The target is the ketoreductase (KR) domain of the highly reducing polyketide synthase xilA from Penicillium crustosum.

Target sequence: ASYILVGGLSPLGRCIIRWMVSRGAQHLSVWSRRGADNLSPEAAALINEMASQGVHIQIVTCDVSNREQVLRSMQDANSERAVRGVFNYAVSYQDISFDKMTADMFYQGMAAKVFGTKNLHEATANLPLDFFTMTSSLGTVYAFPTQSTYLAANNFLDYFARYRRQSGLPATTVSLGFIK

Starting minibinder sequence: MSEKETKEEFGRALLRYIREAYGLIRREIIREYGGDEKTMEKKLEKADKFFSEVFEKAMENLSS

A model of the two together, with the target as the first chain:
Amino acid sequence: ASYILVGGLSPLGRCIIRWMVSRGAQHLSVWSRRGADNLSPEAAALINEMASQGVHIQIVTCDVSNREQVLRSMQDANSERAVRGVFNYAVSYQDISFDKMTADMFYQGMAAKVFGTKNLHEATANLPLDFFTMTSSLGTVYAFPTQSTYLAANNFLDYFARYRRQSGLPATTVSLGFIK
Amino acid sequence: MSEKETKEEFGRALLRYIREAYGLIRREIIREYGGDEKTMEKKLEKADKFFSEVFEKAMENLSS
């Protein structure tokens, strides 16, 4: 079985990978907008460490707000090895100073969270997933309290989890908290 | 659910998400700056103008 991890090899992503491997995962497909571009030394080290343990980490360039990219990438992953889980920890916003944040950028960040989640749902609605897990881990929005945007994002994810469960599909939200 | 119905449902969810973010931000500004009315009012005015623009963008994109 393979598992899709949306959010790249950030510190959070690396923690999730280690946890999943401790629970027996052997094939992970890690999705992000940048893919393998500019991997941190820590990310490269994790990939090598996991490979020495027989764990395969595939890195995929995919913008989940783009429906075509999600459908194609999910089909590719599933045809190679059956997809049994999705863990979406993608950041809705980027760290941006107040002077540089526009209303359009803010809207696009929120829309990306909503429609990225929608796209992942649509690409997996017919797959026998064991889990579909979502977190809200937000970058800093300097113009406004980050706890408020984090809480609003969590409220959307709770709504979406109920939406999936009403259709008989697995859905879980995980609140990671905001660490200042 | 049809693709059209799903798009409409998620459009409504996005508007609610934006509305909730705005309301939470206003309440936090009041909580944090309520002892300094001039600063509080300035920050609320900025937030109100910013979210007015966010809602305009949302309406444009969801209408298309």

All structures and outcomes here come from computation, not from experimental measurement.

## Design 1

The binder replacements E28->L and E53->M rank worse than the starting sequence, which remains the baseline. On the binder's first helix, E28 lies against target P145 and hydrogen-bonds to target S148, while E53, on the second helix, only grazes target A103. The new design cannot be placed reliably. Leucine's side chain cannot hydrogen-bond, which may explain the setback.

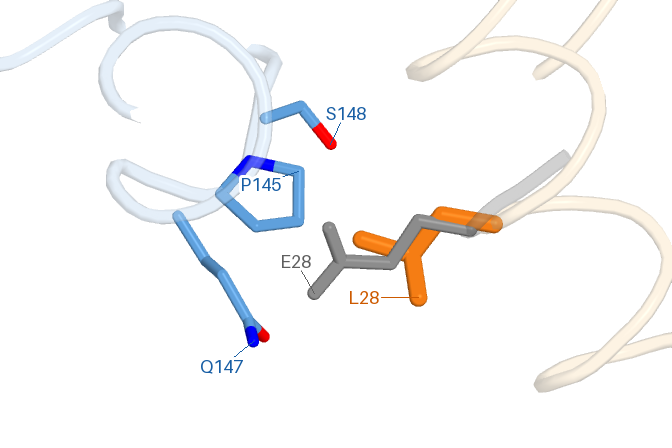
E28->L near target P145, Q147 and S148, with the old side chain gray, the new one orange and target residues blue. Dashes in these pictures mark polar contacts in a single prediction; the description keeps to bonds found in a majority of the models.

## Design 2

Together, E20->Q, L24->T and N61->V are expected to reduce affinity greatly. In the baseline, L24 nestles against target S148, L151 and A152, E20 skims target A152 and N155, and N61 rests on target Y107. No dependable pose emerges. Small, polar threonine may cover L24's largely nonpolar patch poorly, but its effect is not isolated.

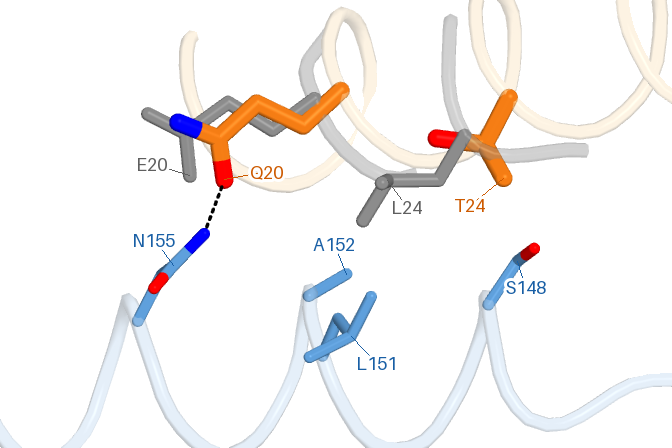
L24->T and E20->Q with target S148, L151, A152 and N155.

## Design 3

With I25->Y and N61->I, the design ranks far worse. Originally I25 meets target F144 and P145, and N61 meets target Y107. Tyrosine could be too bulky, or isoleucine could suit position 61 poorly; the modelled complex is too uncertain to tell.

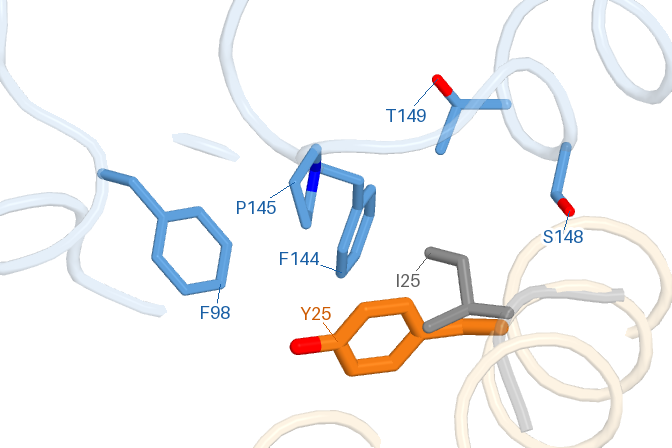
I25->Y among target F98, F144, P145 and S148.

## Design 4

Combining F10->V, E28->W and A47->I is expected to give a weaker binder. The F10 ring spans target V114, K118, F160 and Y163, whereas valine reaches only target F115 and K118. W28 lies on target F144 without the hydrogen bond to target S148, and I47 picks up target F98. The new packing probably cannot make up for the lost ring and hydrogen bond.

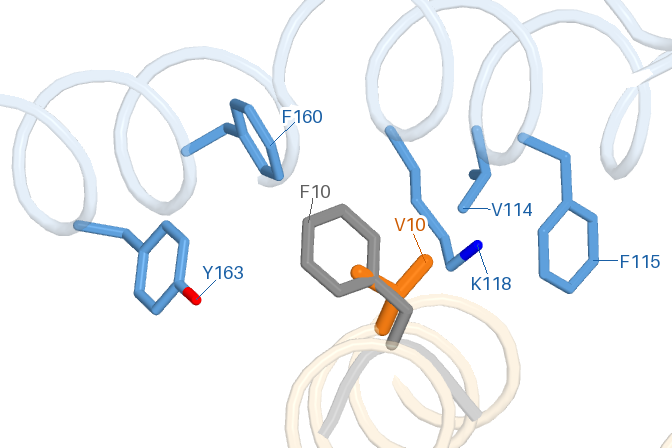
F10->V with target V114, F115, K118, F160 and Y163.

## Design 5

K7->Y and A13->Q leave the ranking essentially unchanged and are not kept. Y7 finds target F115, where lysine only brushed target K118, and Q13 adds target F156 to alanine's contact with target Y159. Meanwhile binder L14 loses target F115 and binder Y17 loses target F156, so packing may simply be redistributed.

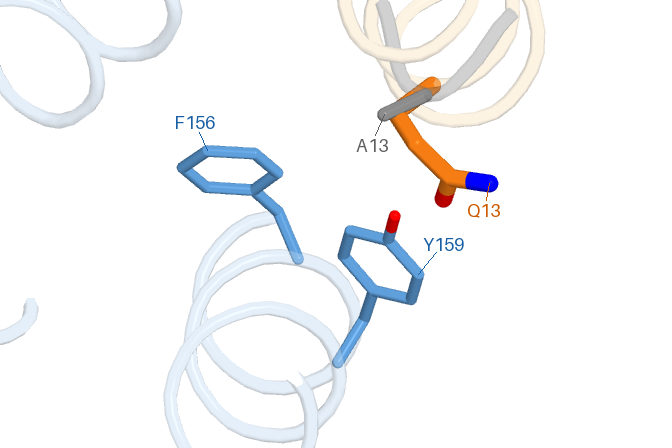
A13->Q beside target F156 and Y159.

## Design 6

The pair L14->V and E53->M is expected to reduce affinity. L14 fills a hydrophobic patch formed by target Y107, M110, A111, V114 and F115, and the shorter valine hardly reaches it. M53 sits more closely on target A103 than glutamate did, so an underfilled patch at position 14 seems the likelier cause, although both designs containing M53 rank worse.

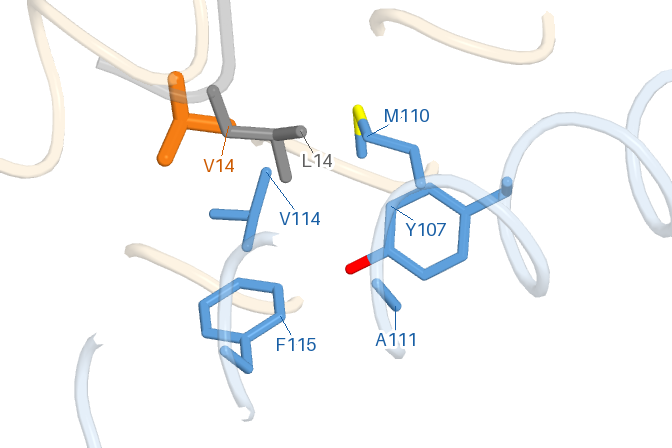
L14->V facing target Y107, M110, A111, V114 and F115.

## Design 7

A design carrying T6->Y and N61->R ranks about level with the baseline, which stays. Where T6 made only glancing contacts, tyrosine lies against target H121, E122 and F160. R61 leaves target Y107 for target F115 and a hydrogen bond to the target's S65 backbone. Binder E9 and A13 both lose contacts with target Y159, perhaps cancelling those gains.

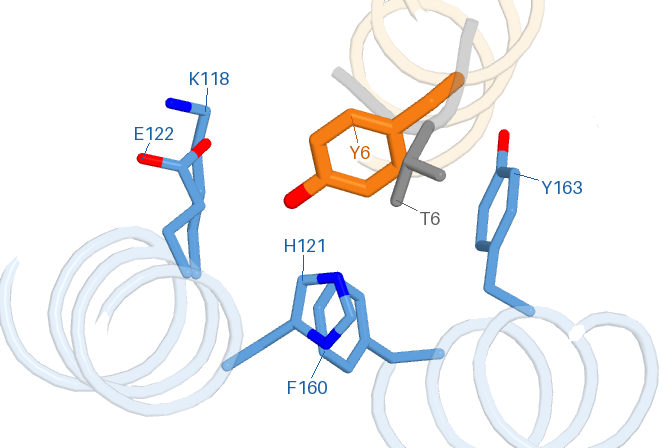
T6->Y near target H121, E122 and F160, with the old binder overlaid on the new pose.

## Design 8

E20->D and E32->K are expected to enhance affinity, and both enter the baseline. Like the glutamate before it, D20 only skims target A152 and N155, and position 32 has no consistent target contact in either form. Binder F51 even loses target F144. The contacts do not explain this gain.

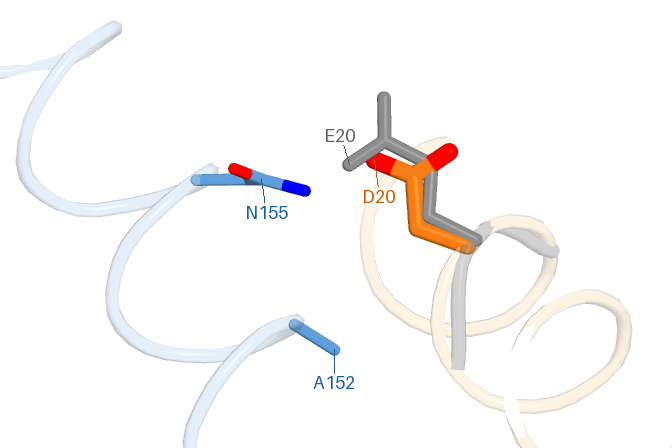
E20->D beside target A152 and N155.

## Design 9

Adding A21->H and K57->W makes the design rank worse. A21 lightly touches target M110 and A152, whereas histidine meets target Q147 and hydrogen-bonds to its backbone. W57 keeps target Y107 but gives up lysine's salt bridge to target D104. The binder shifts, and its F10 loses target K118 and F160, suggesting that the larger side chains do not fit the original arrangement.

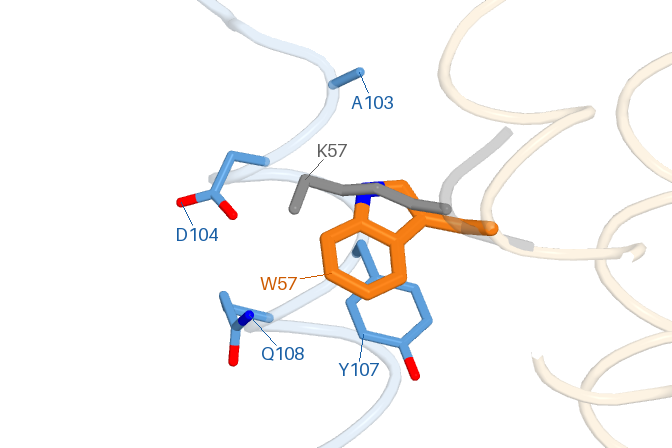
K57->W near target A103, D104 and Y107, with the old binder superposed on the new pose.

## Design 10

With T6->L, I25->T and N61->D, the design is expected to be a stronger binder and becomes the baseline. L6 settles onto target K118, H121 and E122, where threonine made little contact; even charged residues offer carbon surface to a leucine. T25 keeps isoleucine's contact with target P145 and adds a backbone hydrogen bond to target S148. D61 stays on target Y107 and now hydrogen-bonds to it, a natural role for a carboxylate. Binder E3 also gains a salt bridge to target R67. Any of these could contribute.

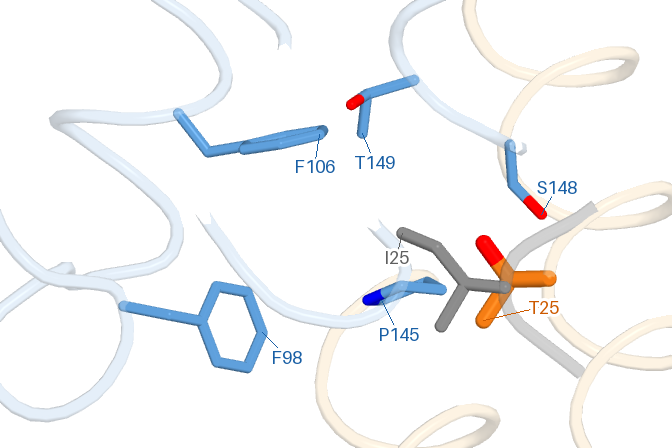
I25->T among target F98, F106, P145 and S148.

## Design 11

The replacements E9->V, F10->Y and I29->L rank far worse. V9 loses glutamate's hydrogen bond to target Y159. Y10 hydrogen-bonds to the target backbone at T117 and K118 but leaves target V114, F115 and Y163. L29 presses closer to target F144, while binder E3 loses its salt bridge. Satisfying the new hydroxyl may draw the ring out of its hydrophobic seat, though the replacements cannot be judged separately.

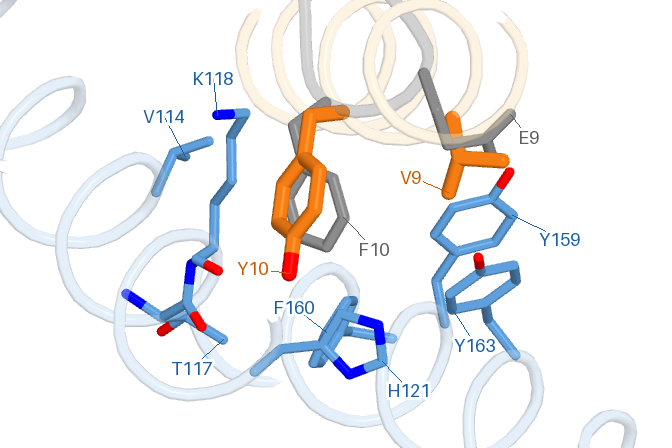
F10->Y and E9->V with target V114, T117, K118, Y159 and Y163.

## Design 12

K7->D with K57->I is expected to enhance affinity, and the baseline takes both. At position 7, a lysine near the like-charged target K118 gives way to an aspartate that forms a salt bridge with it. I57 sacrifices the salt bridge to target D104 but still covers target A103, D104 and Y107. Binder K46 now pairs with target D99, and binder F50 reaches target F98. Better charge matching is a plausible part of the gain.

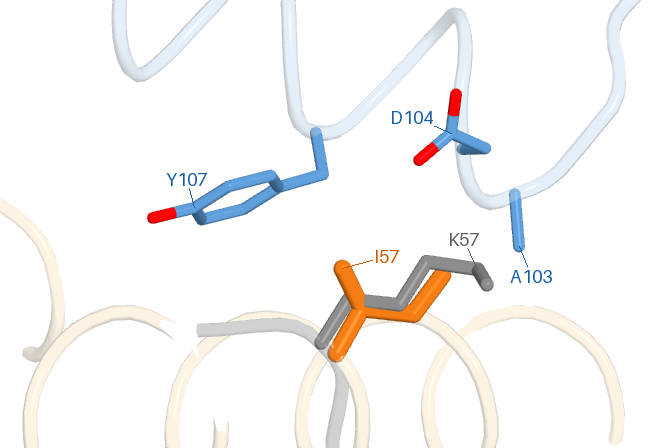
K57->I against target A103, D104 and Y107.

## Design 13

After G23->E and K46->R, expected affinity is about the same, and neither is retained. Position 23 makes no lasting target contact before or after. R46 preserves the salt bridge to target D99 and adds some packing there, suggesting that either positive side chain serves.

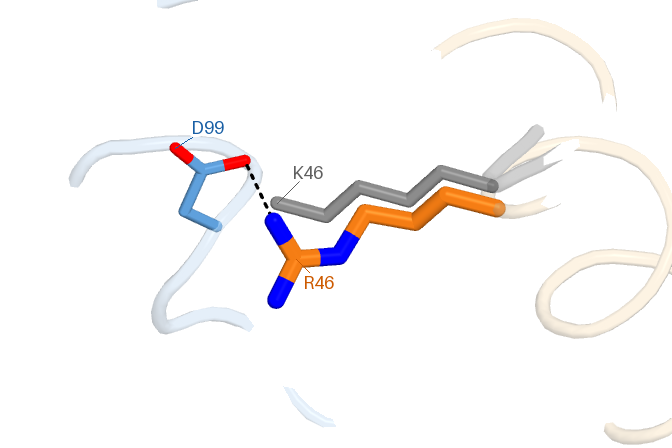
K46->R beside target D99.

## Design 14

E9->I, T39->I and K43->A rank on a par with the baseline, which is kept. I9 holds on to target Y163 without the hydrogen bond to target Y159, and positions 39 and 43 have no steady target partner either way. That bond therefore looks dispensable, and its loss alone probably does not account for design 11.

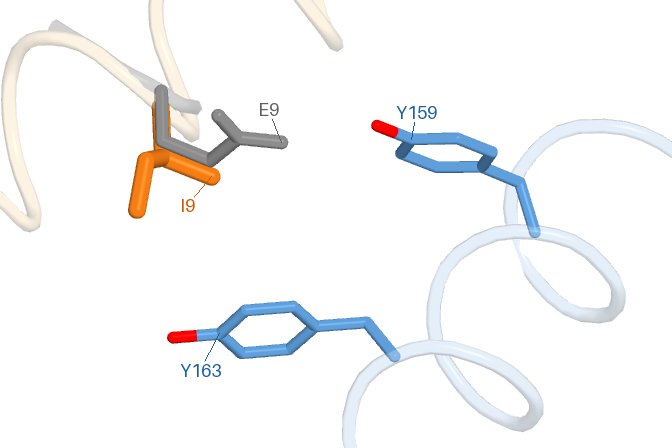
E9->I with target Y159 and Y163.

## Design 15

Introducing L6->K, D7->Y and I57->L is expected to make a much weaker binder. Of leucine's contacts with target K118, H121, E122 and Y163, K6 keeps only E122. Y7 loses the salt bridge to target K118 and finds no stable partner. L57 touches the same residues as isoleucine, so suspicion falls mainly on positions 6 and 7, although the salt bridges to target R67 and D99 also disappear.

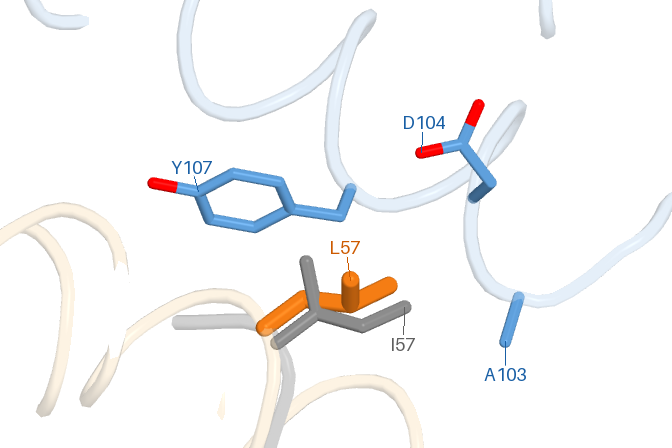
I57->L against target A103, D104 and Y107.

## Design 16

With A13->M and R27->E, the design ranks far worse, and the baseline stands. A13 sits against target F156 and Y159, while R27 has no regular target contact. The new pose is unreliable, leaving the cause open. Glutamine is tolerated at position 13 in design 5, so size alone is an unconvincing explanation.

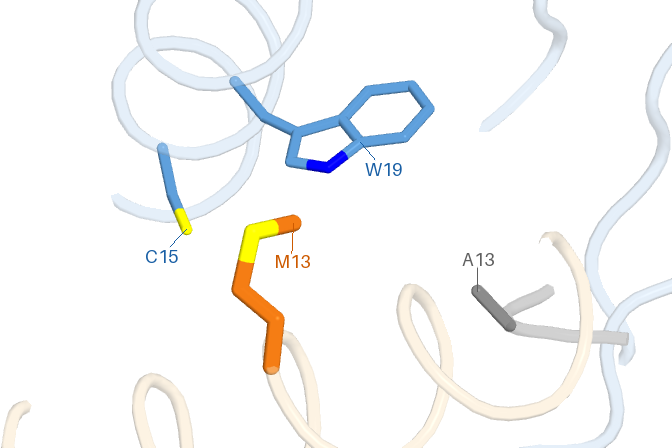
A13->M with target C15 and W19, with the old binder overlaid on the new pose.

## What this target wants

The best overall is design 12, which ranks far better than the start and has a confidently predicted interface. It carries T6->L, K7->D, E20->D, I25->T, E32->K, K57->I and N61->D.

Final sequence: MSEKELDEEFGRALLRYIRDAYGLTRREIIRKYGGDEKTMEKKLEKADKFFSEVFEIAMEDLSS

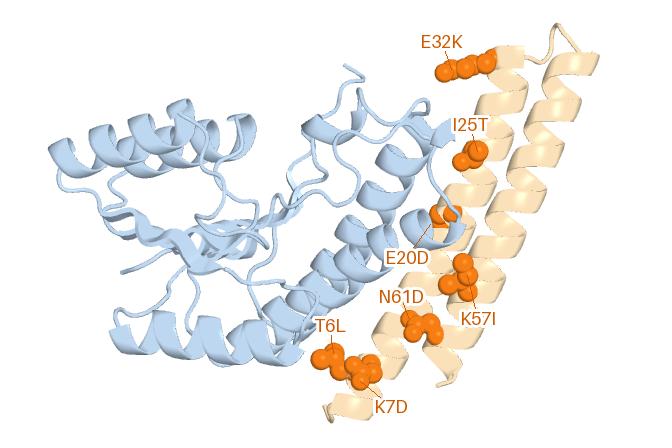
The final complex, with the target pale blue, the binder pale orange and side chains that differ from the start as orange spheres.

The predictions favor a hydrophobic core spread over both binder helices. On the first, F10, L14, Y17, I18 and L24 cover the target's helical surface around M110, V114, A152 and F160. On the second, F50, F51, V54 and I57 cover target A103, F106 and Y107. Phenylalanine at 10 and leucine at 14 and 24 look worth preserving, although each is only ever replaced alongside other residues.

Around that core, the favored binder has leucine at 6 and charges that complement the target: E3 for target R67, D7 for target K118, and lysine or arginine at 46 for target D99. Binder T25 and E28 hydrogen-bond with target S148, and binder D61 with target Y107. D20 and K32 are favored as a pair, for no evident structural reason.

The predictions disfavor designs that shrink the binder's core side chains or make them more polar, put a hydrophobic residue at 28 or valine or isoleucine at 61, or bring bulky rings to 21, 25 or 57. Extra contacts appear to offer little when they displace existing ones.